The starting design is an antibody Fv that sits mainly against the strands and loops of a target annotated as a 1,4-alpha-glucan branching enzyme from Alphaproteobacteria, possibly a single domain of it.

Target sequence: MSDSMTTTSHTDIRQWAERHDAVPAKVEETGGEMGEGILRLDFGRDNEGLEQCSWDEWFAIFDENKLALLYQPDNDNSTFNKIVSR

Starting design: VH: EVQLVESGGGLVQPGGSLRLSCAASGFTFSLFDMNWVRQAPGKGLEWVGEILDANQLGTTHYAESVKGRFTISRDDSKNSLYLQMNSLKTEDTAVYYCARSPAVGFIGNNEDLYKAPWGQGTTVTVSS VL: DIVMTQTPLSLSVTPGQPASISCKSSQSLLLGDVPPLLNWVLQKPGQSPQRLIYEASKLDSGVPDRFSGSGSGTDFTLKISRVEAEDVGVYYCMQEGFTVTFGQGTKLEIK

The predicted pose of the binder on its target:
Amino acid sequence: MSDSMTTTSHTDIRQWAERHDAVPAKVEETGGEMGEGILRLDFGRDNEGLEQCSWDEWFAIFDENKLALLYQPDNDNSTFNKIVSR
Amino acid sequence: EVQLVESGGGLVQPGGSLRLSCAASGFTFSLFDMNWVRQAPGKGLEWVGEILDANQLGTTHYAESVKGRFTISRDDSKNSLYLQMNSLKTEDTAVYYCARSPAVGFIGNNEDLYKAPWGQGTTVTVSS
Amino acid sequence: DIVMTQTPLSLSVTPGQPASISCKSSQSLLLGDVPPLLNWVLQKPGQSPQRLIYEASKLDSGVPDRFSGSGSGTDFTLKISRVEAEDVGVYYCMQEGFTVTFGQGTKLEIK
């Protein structure tokens, strides 16, 4: 599985998400402070428990908490992703 | 309190089939990736496969040793994880654990979301 | 597939003495600028496995600070500064950056 990569690039993440029709989201009712919570990319279906948000809010939380995206950018058929710590 | 309880193990002949279940409670099941891990008698831990959360469309990945024979599924409305095992071999004899992946992303002080709990296991014996 | 190799496979320690377990991966576990997704898992006798360390060096909640992890790339180490009777069991390294694979396990016994 050598095709997994990490990135912190807002541009790369947004372009990858948009290519897969994903929008920025966070887990509903898990946030403490305004704008906090478990970050997700919402790929459309089974959205119970997710609250969509702006990319600005998503990336603010992403950067403030020193997160990175683990994904498979060279596989156009993969939506595999995890948000991990830097 | 997070709990994971496996069931459905038993004795089965080679070539047979068996379906395991894992009942989850104490957390929002649909938001977590789930794993099956097994341990043959007297041996170490071996990852069997995973099923990703509903947001990732329930995508599955499998260890090479079980590909094509085992199928992982989940029913988020019942807080349940399943392992369908077909074409069983004696090498599949093991205790099977379900395990929750920790949440990723930032959630203030909720330590339970960072934990990776395991169930107590259910035993599968494949023998003639 | 990434193979995780532990040494030693068995370790017998006098209480109060240190212990060290090595884990080597067949490929580098580096994933850019993030910590390696390398965990240490303990299975005590008669119990389910439990994670002790994640991201190579971070202690899980409730894990005593006599446990520590270190390493990067292909070489990782778990250390117990002073072994206690409750530490007996089998220790596994486990990587999760490239699917999931476990080491063979290291059995820790009290001498």

All structures and effects on binding described here are computed predictions, plausible but unmeasured. Numbering is sequential along each chain and follows no antibody scheme.

Target R40 forms a salt bridge with heavy-chain D53 and hydrogen bonds with the backbones of heavy-chain L31 and V104. CDR-H3 rests against target G37, I38, N65 and I83, while CDR-L1 covers target T6, L70 and V84 to R86. Each variant is built on and compared with the incumbent, the best design so far.

Heavy-chain L31Y+F106R is predicted to be tolerated, leaving the incumbent in place. In CDR-H1, tyrosine keeps the leucine's contacts with target V27 and R40 and also reaches I38. In CDR-H3, arginine gives up the phenylalanine's contact with target N65, but its neighbours engage target L39 and I61, perhaps in compensation.

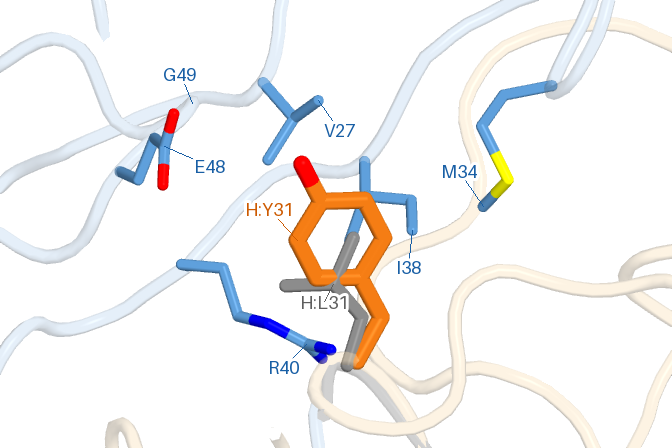
Heavy-chain L31Y near target V27, I38 and R40, with the old side chain gray, the new one orange and target residues blue. The close-ups each come from a single predicted structure, whose polar contacts are dashed; a bond that most other predictions lack is treated as absent in the text.

Heavy-chain N55Y+Q56S ranks level with the incumbent and is set aside. In CDR-H2, tyrosine lies against target N47 and L50 but lacks the asparagine's hydrogen bond to the L41 backbone. Serine bonds to target N81, whose backbone the glutamine engaged.

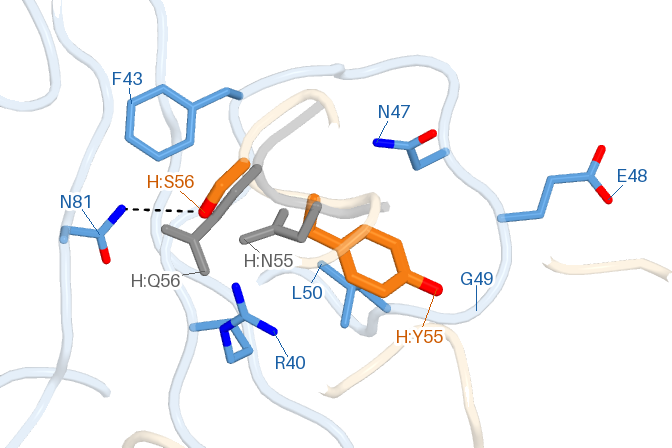
Heavy-chain N55Y+Q56S with target N47, L50 and N81.

Heavy-chain E50R+L57E also makes no appreciable difference. Within CDR-H2, position 50 remains peripheral, while the new glutamate turns a glancing contact with target R45 into a salt bridge. Loss of the bond between heavy-chain V104 and target R40 may offset that gain.

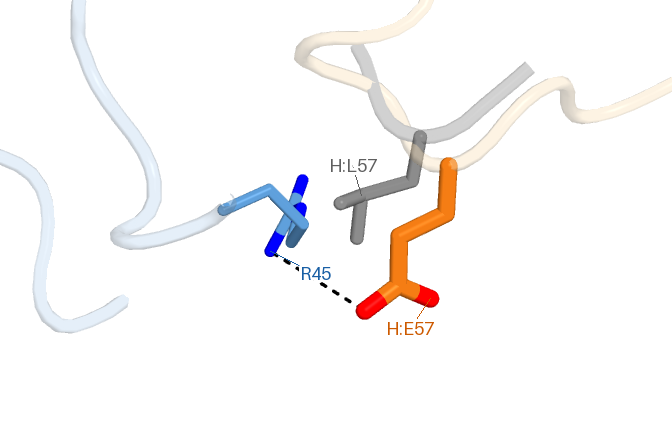
Heavy-chain L57E beside target R45.

Heavy-chain G105L is predicted to be tolerated and is not kept. Where the CDR-H3 glycine only brushed the target, leucine meets I38, and the next residue gains a backbone bond to target G37. Again, however, heavy-chain V104 loses its bond to target R40.

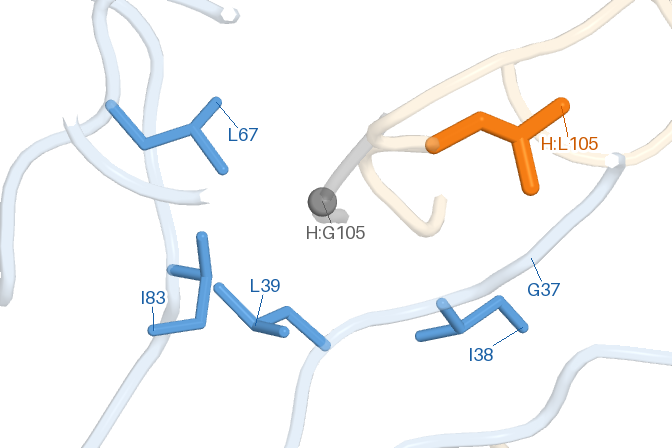
Heavy-chain G105L among target G37, I38 and L39.

Heavy-chain V104S ranks far higher and becomes the incumbent. Valine merely rested against target I83, whereas serine hydrogen-bonds to its backbone and preserves the link to R40. Heavy-chain G105 also gains a backbone bond to target L39, and heavy-chain L57 settles against target T79. A hydroxyl probably suits this CDR-H3 position because it can satisfy polar groups on the target strand, as valine cannot.

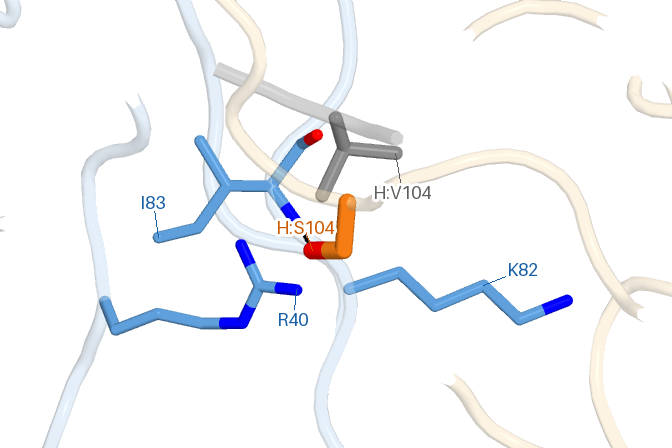
Heavy-chain V104S with target R40, K82 and I83.

Heavy-chain N55S+S104D is predicted to be severely damaging. Aspartate lies against target K82 but forfeits the bond to I83, plausibly because a carboxylate cannot donate a hydrogen bond. Serine at 55 keeps a backbone bond to target F43 but loses the asparagine's packing against R40, D42 and L50. CDR-H2 also sheds contacts with target T79 and F80. This pair alone cannot apportion the blame.

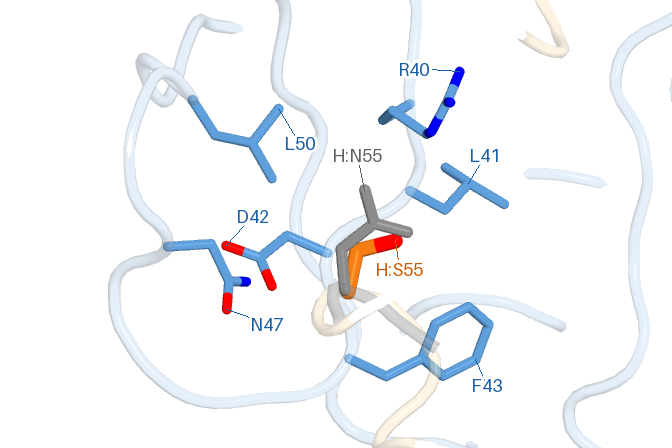
Heavy-chain N55S near target R40, D42, F43 and L50.

With light-chain G97T, the design ranks far lower. The CDR-L3 glycine grazed target S4, L70 and F80, and threonine adds a bond from its backbone to S4. Yet light-chain L31 leaves target L70, and heavy-chain Q56 and L57 lose target T79, suggesting that the edit shifts how the whole Fv sits.

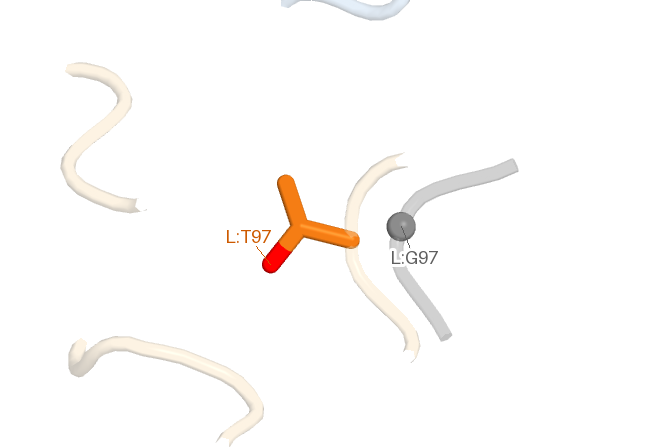
Light-chain G97T, with no target residue near enough to be drawn.

Heavy-chain S104Y + light-chain Q27N is predicted to be tolerated without benefit, so serine stays. Tyrosine exchanges the bond to target I83 for one to K82 and lies along K82 and V84. This fits the idea that an uncharged hydroxyl matters more here than small size. The CDR-L1 edit removes only a faint contact with target M1.

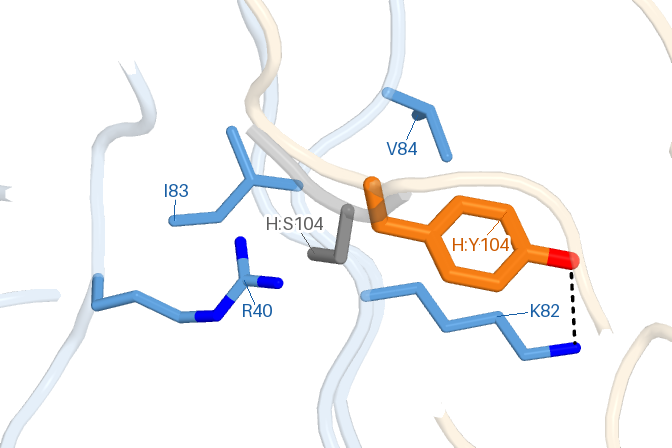
Heavy-chain S104Y against target R40, K82, I83 and V84.

Heavy-chain A54K+N55S is predicted to be advantageous, and both edits are carried forward. Lysine leans on target N47 where alanine offered a backbone hydrogen bond, and serine retains target R40 and F43 while releasing D42 and L50. CDR-H3 gains packing against target I38 and L39, although the contacts offer no clear cause for the improvement. Since N55S is acceptable here, S104D is the likelier source of the earlier damage.

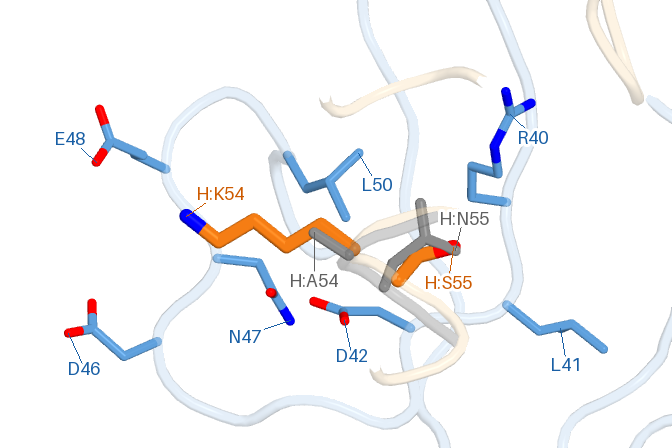
Heavy-chain A54K+N55S with target R40, D42, N47 and L50.

Light-chain L37V leaves the ranking essentially unchanged and is dropped. Neither side chain does more than skim target L70. Elsewhere, CDR-L1 trades contacts at target V84 and R86 for others near the target's N-terminus.

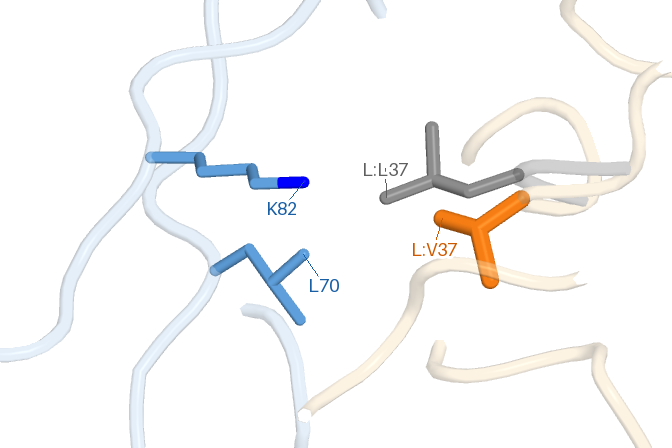
Light-chain L37V near target L70 and K82.

Heavy-chain L113K + light-chain F98G ranks far below the incumbent. Lysine loses the CDR-H3 leucine's marginal contact with target I38, and glycine removes the CDR-L3 ring that lay against target Q72 and F80. CDR-H2 contacts with target T79 and F80 disappear too. The missing ring is the more obvious explanation, but the added charge may contribute.

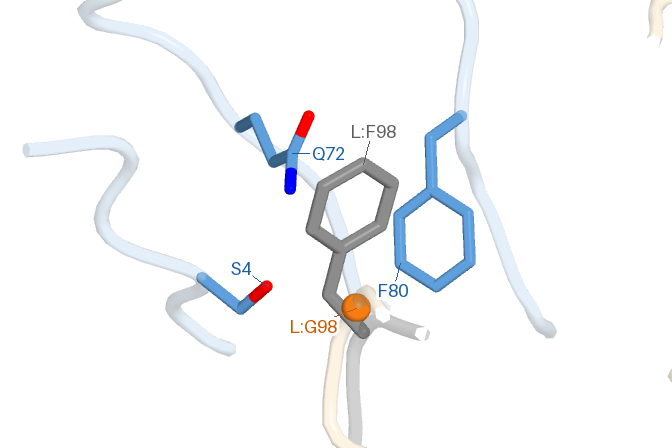
Light-chain F98G with target S4, Q72 and F80.

Heavy-chain Q56H + light-chain F98V is predicted to be strongly damaging. Histidine still bonds to target N81 but lacks the glutamine's backbone bond to T79, and heavy-chain L57 and T59 lose that residue as well. Valine still reaches target Q72 and F80, while heavy-chain L52 parts from F80. Either edit could be unsettling this patch.

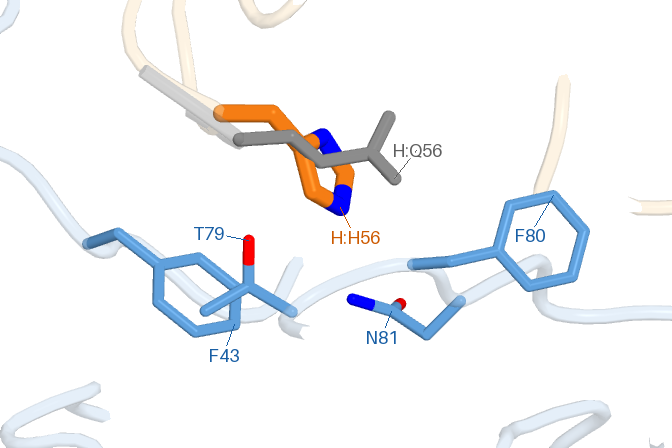
Heavy-chain Q56H among target F43, T79, F80 and N81.

Heavy-chain Q56R + light-chain V34G ranks alongside the incumbent without replacing it. Arginine preserves the bonds to target T79 and N81 and adds packing against F43, though it brings a positive charge close to target R40. In CDR-L1, glycine replaces the valine's packing against target T6, V84 and R86 with a backbone bond to T6. Gains and losses appear to balance.

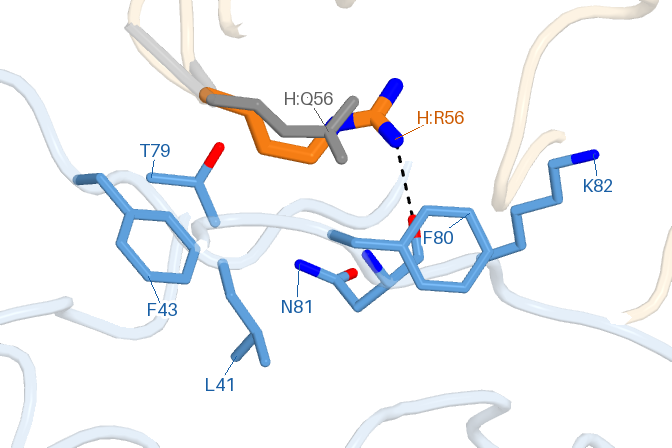
Heavy-chain Q56R beside target F43, T79 and N81.

Heavy-chain L52F ranks lower. Both side chains meet target F80, but with phenylalanine, heavy-chain Q56 and L57 lose their hold on target T79. The larger ring probably displaces the adjoining part of CDR-H2.

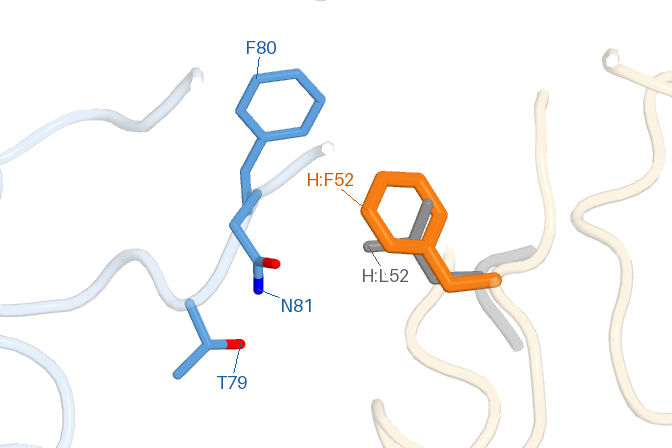
Heavy-chain L52F with target T79, F80 and N81.

Heavy-chain F106I + light-chain G97I ranks higher and is adopted. Heavy-chain position 106 relinquishes target I38, while the adjacent I107 gains contact with target E36, G37 and I38. The light-chain isoleucine presses against target L70, which glycine only grazed, taking over from light-chain L31. A nonpolar side chain may suit that leucine better than threonine does, but neither edit is tested alone.

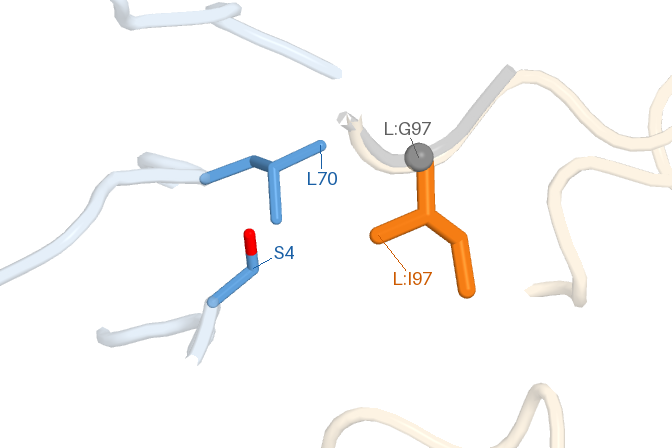
Light-chain G97I near target S4 and L70.

The best design overall therefore carries heavy-chain A54K+N55S+V104S+F106I and light-chain G97I. It ranks far higher than the start, and its interface is predicted with confidence.

Final design: VH: EVQLVESGGGLVQPGGSLRLSCAASGFTFSLFDMNWVRQAPGKGLEWVGEILDKSQLGTTHYAESVKGRFTISRDDSKNSLYLQMNSLKTEDTAVYYCARSPASGIIGNNEDLYKAPWGQGTTVTVSS VL: DIVMTQTPLSLSVTPGQPASISCKSSQSLLLGDVPPLLNWVLQKPGQSPQRLIYEASKLDSGVPDRFSGSGSGTDFTLKISRVEAEDVGVYYCMQEIFTVTFGQGTKLEIK

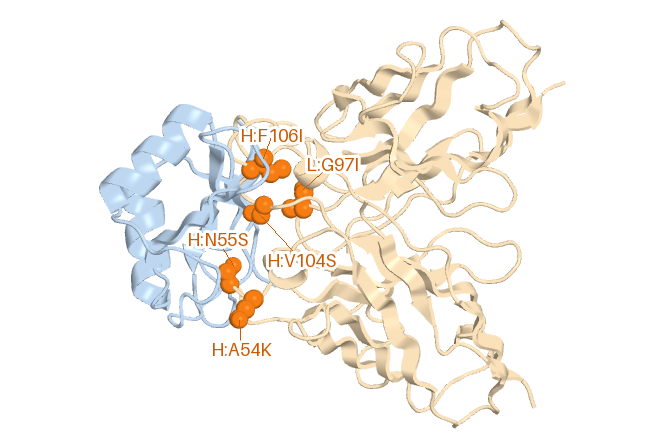
The final complex, with the target pale blue, the binder pale orange and side chains that differ from the start as orange spheres.

Against this target, the predictions favor a CDR-H3 that hydrogen-bonds to the strands. Heavy-chain position 104 does best with a hydroxyl, from serine or tyrosine. Heavy-chain G105 pairs with the backbones of target L39 and I83, and heavy-chain I107 supplies broad packing from target E36 to L39. Target R40 is held by the acidic heavy-chain D53 and by binder backbone groups. Lysine and serine at heavy-chain 54 and 55 are favored as a pair, as are isoleucines at heavy-chain 106 and light-chain 97.

The predictions also favor an undisturbed grip on target T79 to N81, with leucines at heavy-chain 52 and 57, glutamine or perhaps arginine at 56, and probably phenylalanine at light-chain 98. Every damaging variant loses the contact between heavy-chain L57 and target T79. The choices to avoid are valine and probably aspartate at heavy-chain 104, phenylalanine at heavy-chain 52, threonine at light-chain 97 and, on the evidence of paired edits only, a smaller residue at light-chain 98.